# Designing a minibinder against a DUF5640 domain-containing protein

Target sequence: MKKLLLSIAMLFSIAMYSHDLSDKLRGAWSSEKTSYYVVILHDENKGYELVNFSFAENQTLKETVVEEGKNYIKTKVYNPTNDFETFVTYTFINGELHCEFEGKSNHVTIYKKYWLMTN

Starting minibinder: DDEDDEDDSDEEFAIVINALAAKRIVDEFLKKNPELTDEEEAIKEAKKILKEKGFGALFKIDDDDDSNYHKLKKKYVKQLKEDIIEAVKKK

Here is the predicted structure of the unmutated complex.
Amino acid sequence: MKKLLLSIAMLFSIAMYSHDLSDKLRGAWSSEKTSYYVVILHDENKGYELVNFSFAENQTLKETVVEEGKNYIKTKVYNPTNDFETFVTYTFINGELHCEFEGKSNHVTIYKKYWLMTN
Amino acid sequence: DDEDDEDDSDEEFAIVINALAAKRIVDEFLKKNPELTDEEEAIKEAKKILKEKGFGALFKIDDDDDSNYHKLKKKYVKQLKEDIIEAVKKK
Repeated sequence: MKKLLLSIAMLFSIAMYSHDLSDKLRGAWSSEKTSYYVVILHDENKGYELVNFSFAENQTLKETVVEEGKNYIKTKVYNPTNDFETFVTYTFINGELHCEFEGKSNHVTIYKKYWLMTN
Repeated sequence: DDEDDEDDSDEEFAIVINALAAKRIVDEFLKKNPELTDEEEAIKEAKKILKEKGFGALFKIDDDDDSNYHKLKKKYVKQLKEDIIEAVKKK
């Protein structure tokens, strides 16, 4: 009985934690410093799905989540046009999405939610 | 081997990007037309501009279409209309 209750409690804690951050991240994010939007979707079965999209450059880069934390997600992005792969960390801070490419810690792009696209 | 998951993802991203493009066009239109303060007229004019720019398919409603694409299309068109109303109310 105690072992079952502990297992159930751990499962609920994991699900509640993921749901809370995902509700904050879902939507389309924009910045005045780039033509790219960050579009974040979240499905209970698939988890996070992200793209970087630019209307001006007509380019879409799909990203794969490789790590999730309390206030961040880390993705891997592959650009087939130059055969380049990198990692991007998206940190949710005070209603903003801070985007940092690996190796470029002095080039953080701050995104603001442009459209909720949730309801 | 997981093609079904990617197909759903691609379809959802396609309608999201399409809706985002429409949102961008409408926001710019309202910014350029601050005198437009009537909610119903603002929606009418936004729909007209979107049709002119090739987004008329967003407004084609098929009550019998239960596809995920069509459900999301209806949801985002509704959100777009609500955003127009809110933008006009703040004038």

All structures and binding effects described here were predicted by computation, and none was measured.

## Helix 1 and the target's strands

The first round changed the binder's phenylalanine 13 to asparagine and leucine 20 to threonine, and the variant ranked far lower than its parent, the starting design. Phe13 had rested on the target's Val39, Leu41, Glu49, Leu50 and Val51, and Leu20 on its Ala28, Tyr37, Phe55 and Tyr114. No reliable pose remained, probably because smaller, polar side chains cover such greasy patches poorly.

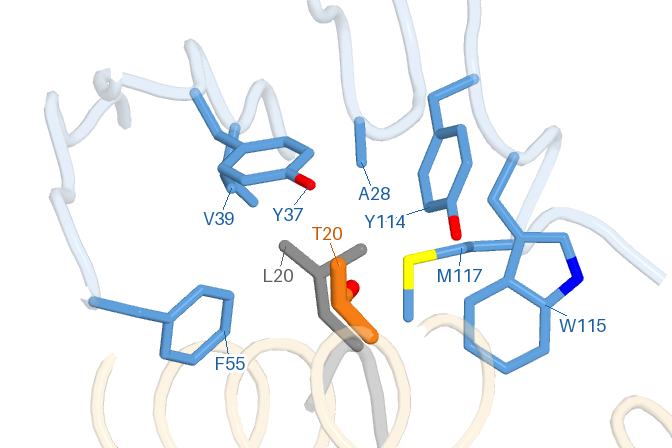
Leucine 20 to threonine, overlaid on the parent's pose near the target's Tyr37, Phe55 and Tyr114, with the old side chain gray, the new one orange and target residues blue. Here and below, any dashes link polar atoms that lie close in one sampled model; the discussion ignores those that don't recur across predictions.

Round two combined glutamate 12 to glutamine, lysine 75 to glutamate and aspartate 83 to asparagine. The set was predicted to be harmless, with no real gain, and the parent stayed. Gln12 still lay against the target's Leu41, without the like charge beside its Glu49. On helix 4, positions 75 and 83 lost hydrogen bonds to the target's Thr118 backbone and Trp115, while the binder's Gln79 gained one to Trp115. Gains and losses may have cancelled.

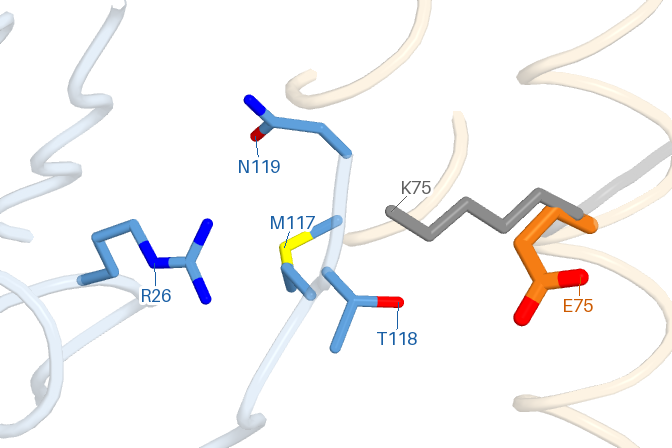
Lysine 75 to glutamate beside the target's Thr118 and Asn119.

Next came phenylalanine 13 to leucine, valine 16 to glutamate and alanine 21 to glutamate, together predicted to be very harmful. The complex could not be modelled with confidence. Val16 had touched the target's Leu41 and Met117, and Ala21 its Phe55, so pushing carboxylates against nonpolar groups was a plausible cause.

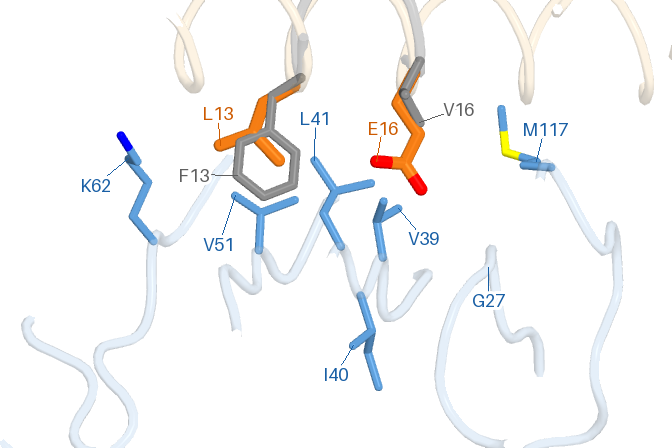
Phenylalanine 13 to leucine and valine 16 to glutamate, overlaid on the parent's pose near the target's Val39, Leu41, Val51 and Met117.

With phenylalanine 13 to isoleucine and aspartate 27 to isoleucine, round four also ranked far lower and gave no dependable pose. The pair removed the ring at 13 and the binder's hydrogen bond from Asp27 to the target's Tyr114, which an isoleucine side chain cannot make. Either loss could have mattered.

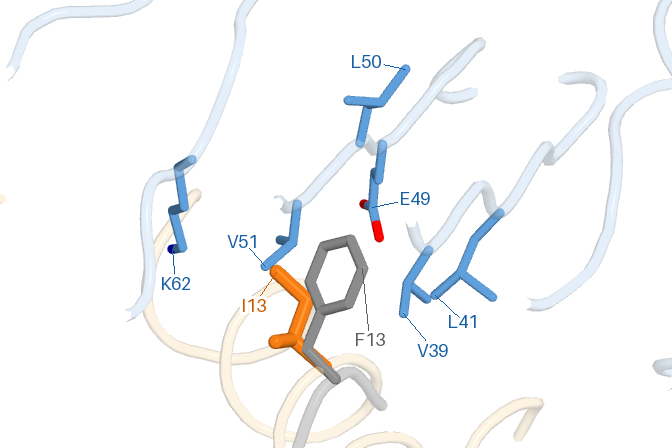
Phenylalanine 13 to isoleucine near the target's Val39, Leu41 and Val51.

## Helix 4 and the surface around the target's Trp115

Aspartate 66 to proline and glutamine 79 to leucine ranked higher in round five and gave a new parent. Gln79 had leaned on the target's Trp115, whereas Leu79 settled against its Met117, a good nonpolar match. Loop position 66 made no lasting target contact either way, though proline might have stiffened the loop. The gain came despite the binder's Ser9 losing its hydrogen bond to the target's Glu49, and Lys75 its contact with the target's Asn119.

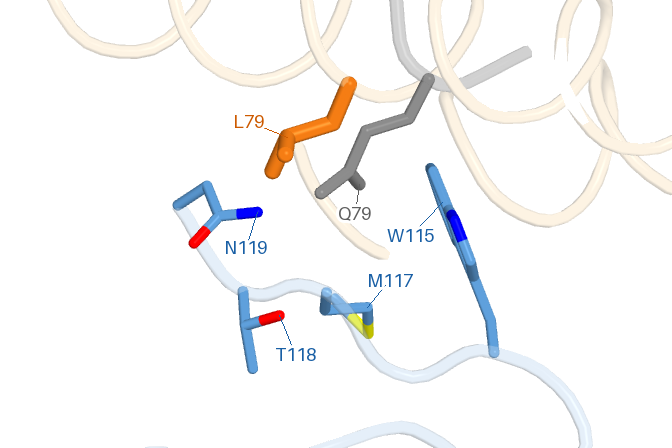
Glutamine 79 to leucine near the target's Trp115 and Met117.

Round six tried isoleucine 17 to leucine, leucine 79 to methionine and aspartate 83 to glycine. The prediction was strongly harmful, with no trustworthy pose. Ile17 had fitted against the target's Phe53 and Phe55, and Leu79 against its Met117, while Asp83 only grazed Trp115. Altered packing or a helix loosened by glycine could have been responsible.

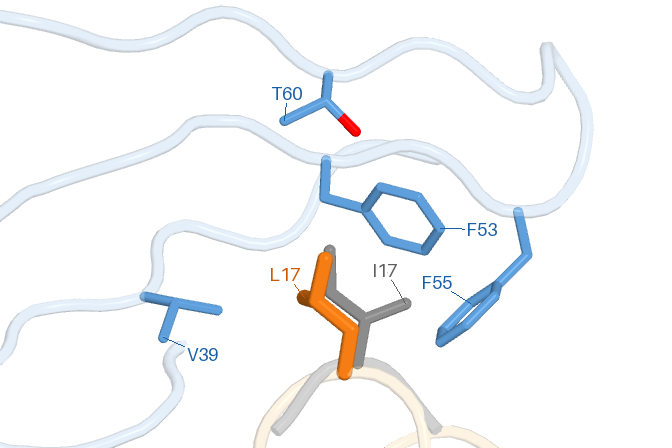
Isoleucine 17 to leucine beside the target's Phe53 and Phe55.

Lysine 23 to leucine with aspartate 83 to methionine likewise ranked far below the parent, leaving the binding mode unresolved. Lys23 had lain along the target's Tyr114 and Trp115. Lysine can offer aromatic rings a long aliphatic stem while keeping its charge in water, so extra hydrophobicity need not help here.

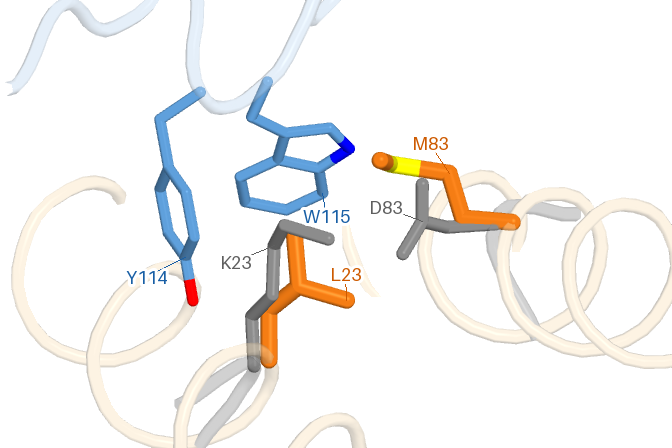
Lysine 23 to leucine and aspartate 83 to methionine, overlaid on the parent's pose by the target's Tyr114 and Trp115.

## Along the length of helix 1

Round eight paired glutamate 11 to leucine with phenylalanine 13 to isoleucine. This was predicted to be helpful, and both were carried forward. Ile13 gave up the ring's contacts with the target's Val39, Leu41 and Leu50, kept Glu49 and Val51, and reached Lys62. The binder's Ser9 regained its bond to Glu49, while position 11 stayed off the target. Since Ile13 had also appeared in round four, that setback probably arose from losing Asp27 or from the different parent.

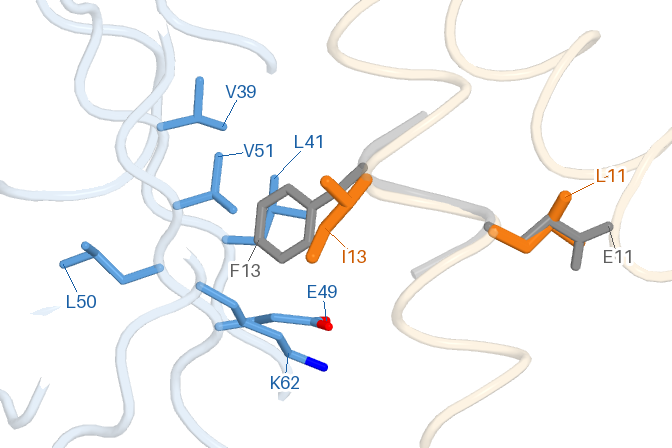
Phenylalanine 13 to isoleucine and glutamate 11 to leucine, with the target's Glu49, Val51 and Lys62.

Alanine 21 to glycine and glutamate 28 to alanine left the ranking about level and were not kept. Without its methyl group, position 21 only brushed the target's Phe55, and position 28 had no steady contact before or after. That methyl appeared dispensable.

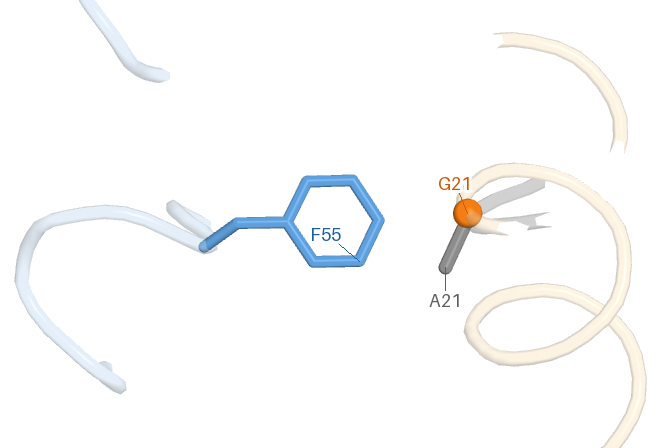
Alanine 21 to glycine beside the target's Phe55.

In round ten, aspartate 8 to lysine and glutamate 12 to glycine ranked lower. Asp8 had skimmed the target's Lys46, which a lysine would tend to repel, and Lys8 made no stable contact. Gly12 removed the like charge near the target's Glu49 but also the packing on its Leu41. Glutamine had preserved that packing in round two, suggesting that the side chain's body mattered more than its charge.

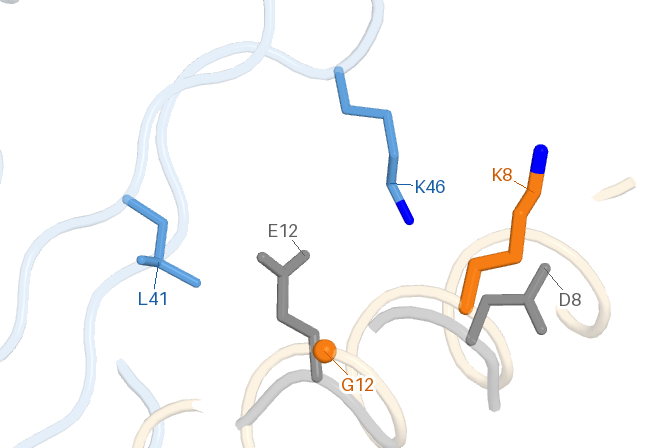
Glutamate 12 to glycine and aspartate 8 to lysine near the target's Leu41 and Lys46.

Aspartate 10 to lysine with isoleucine 17 to valine was predicted to be harmful. The charge reversal broke the binder's salt bridge to the target's Lys62, while Val17 still met the target's Phe53 and Phe55. The lost ion pair was the more visible explanation, although valine's smaller size may have contributed.

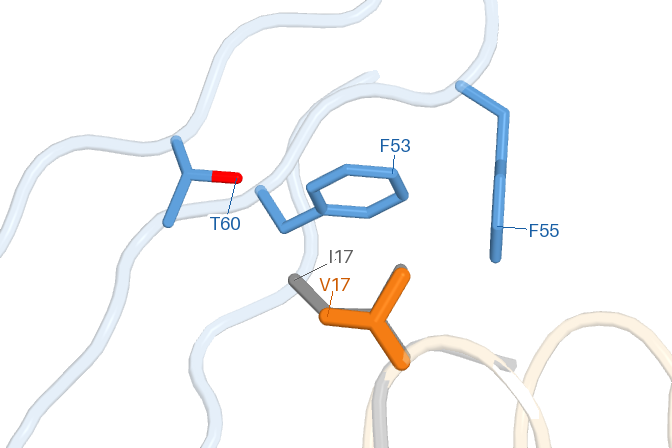
Isoleucine 17 to valine against the target's Phe53 and Phe55.

## Where both helices meet the target's Trp115 and Met117

Round twelve, leucine 79 to isoleucine and leucine 80 to valine, ranked below the parent. Position 79 shifted from the target's Met117 and Thr118 to its Trp115 and Met117, and position 80 stayed on Trp115. These contacts explained little, but beta-branched residues generally favor helices less than leucine does.

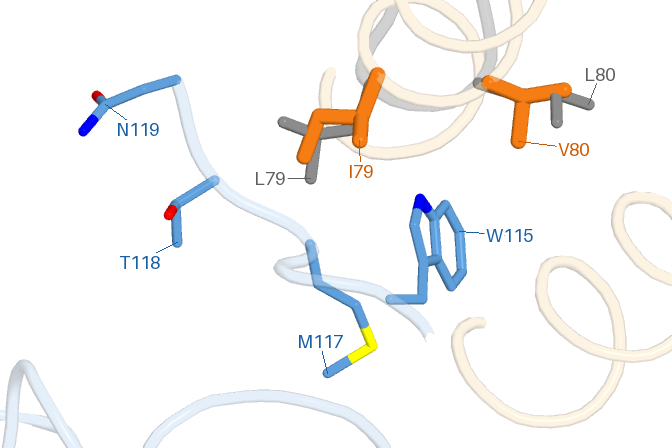
Leucine 79 to isoleucine and leucine 80 to valine near the target's Trp115, Met117 and Thr118.

The following round took valine 16 to phenylalanine and lysine 23 to valine, with a harmful predicted effect. Phe16 kept the target's Val39 and Leu41 and reached its Gly27 and Ala28, but left Met117. Val23 still touched the target's Tyr114 and Trp115. The binder's Asp83 even gained packing on Trp115 and a hydrogen bond to the target's Leu116 backbone, but these perhaps could not offset a bulky ring or the loss of lysine.

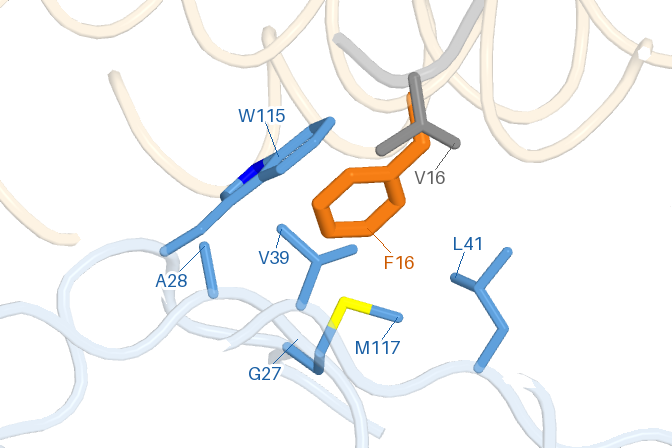
Valine 16 to phenylalanine among the target's Gly27, Ala28, Val39, Leu41 and Met117.

Arginine 24 to glutamate and tyrosine 76 to glutamate ranked far lower, and no convincing complex emerged. Arg24 had hydrogen-bonded to the target's Tyr37 and packed on that ring, Phe55 and Tyr114, whereas Tyr76 made only glancing contact with the target's Leu41 and Trp115. Aromatic faces suit a guanidinium much better than a carboxylate, making Arg24 the likelier loss.

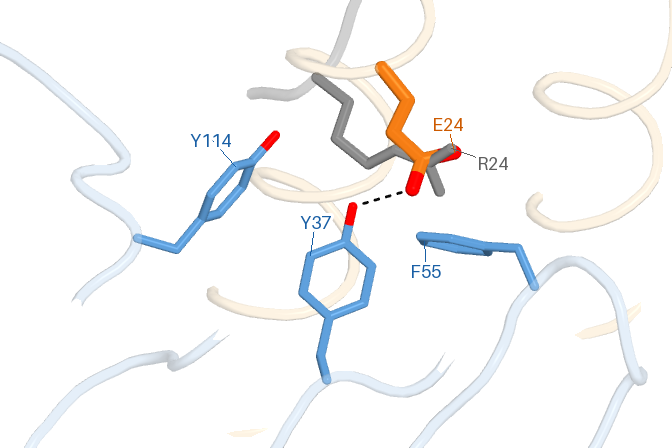
Arginine 24 to glutamate by the target's Tyr37, Phe55 and Tyr114.

## The aromatic patch and its flanks

Round fifteen brought leucine 20 to isoleucine, alanine 57 to serine and alanine 87 to glutamine. The variant ranked higher and became the parent. Ile20 retained the target's Ala28, Tyr37, Phe53 and Phe55 and exchanged Tyr114 for Trp115. The binder's Leu79 and Asp83 also closed onto Trp115, although Arg24 lost its bond to Tyr37 and its contact with Tyr114. Positions 57 and 87 stayed clear of the target, so repacking around Trp115 was a reasonable, unproven explanation.

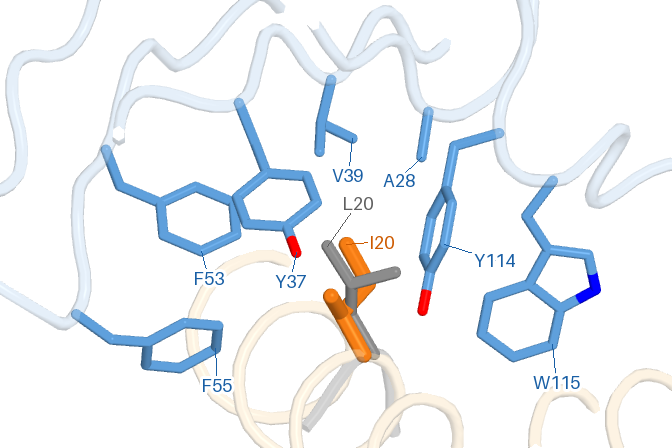
Leucine 20 to isoleucine among the target's Tyr37, Phe53, Phe55, Tyr114 and Trp115.

Returning isoleucine 13 to phenylalanine, alongside aspartate 83 to tryptophan, was predicted to be severely harmful. Phe13 traded the target's Lys62 for its original contacts, and Trp83 scarcely reached the target's Trp115. Elsewhere, the binder's Ile20 moved from the target's Phe55 to Tyr114, Val16 left Leu41, and Asp27 lost its bond to Tyr114. The larger side chains may have unseated helix 1.

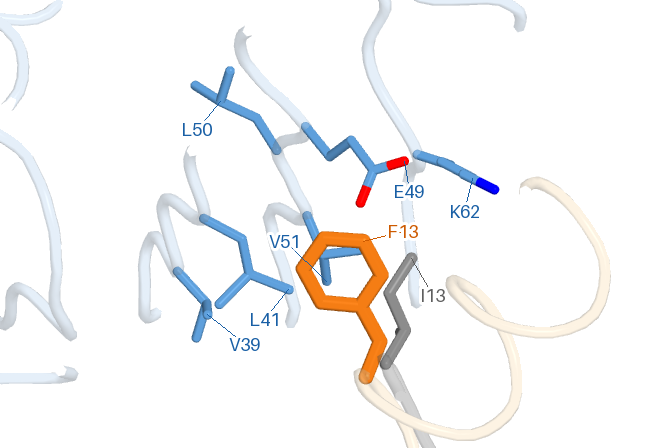
Isoleucine 13 to phenylalanine near the target's Val39, Leu41, Glu49 and Val51.

Alanine 19 to histidine, alanine 21 to glycine and lysine 44 to glutamate were together predicted to be harmless but no better, so the parent was retained. His19 stayed on the target's Trp115 as the binder's Leu79 slipped off it. Gly21 again hardly met the target's Phe55, and position 44 lay outside the interface.

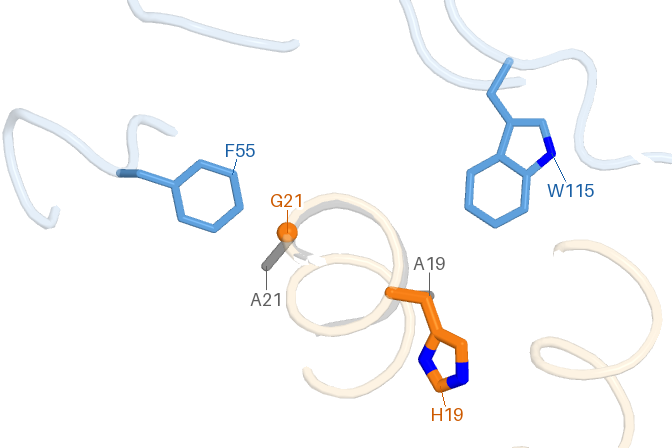
Alanine 19 to histidine and alanine 21 to glycine beside the target's Trp115 and Phe55.

## What the target wants from a binder

The best design came from round fifteen and ranked far higher than the start, with a confidently predicted interface. It carried Leu11, Ile13, Ile20, Ser57, Pro66, Leu79 and Gln87, none tested alone.

Final sequence: DDEDDEDDSDLEIAIVINAIAAKRIVDEFLKKNPELTDEEEAIKEAKKILKEKGFGSLFKIDDDDPSNYHKLKKKYVKLLKEDIIEQVKKK

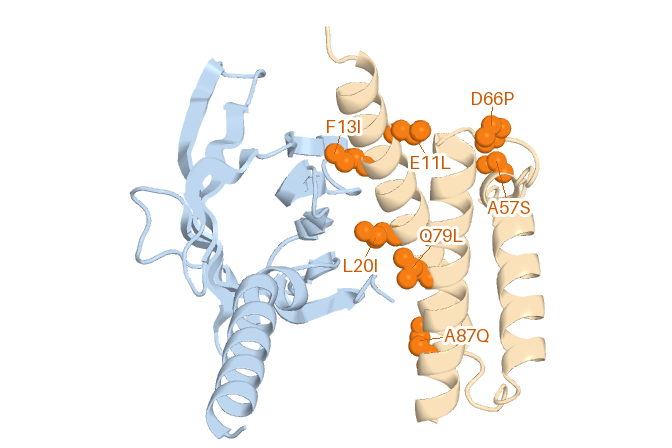
The final complex, with the target pale blue, the binder pale orange and side chains that differ from the start as orange spheres.

The predictions favored medium-sized aliphatic side chains along the binder's helix 1: Ile13 on the target's Val51, Val16 on its Val39, Leu41 and Met117, and Ile17 and Ile20 on its Phe53 and Phe55. From helix 4, they favored Leu79 and Leu80 against the target's segment around Trp115 and Met117.

Around that core, they favored keeping Asp10 opposite the target's Lys62, Asp27 bonded to its Tyr114, and long, basic Lys23 and Arg24 along its aromatic rings. Binder positions 19, 21 and 75 looked more forgiving.

Since substitutions always came in groups, the cautions are inferences. The predictions argued against polar or charged residues in the core, added aromatic bulk at 13, 16 or 83, glycine at 12, and charge reversal at 10 or 24.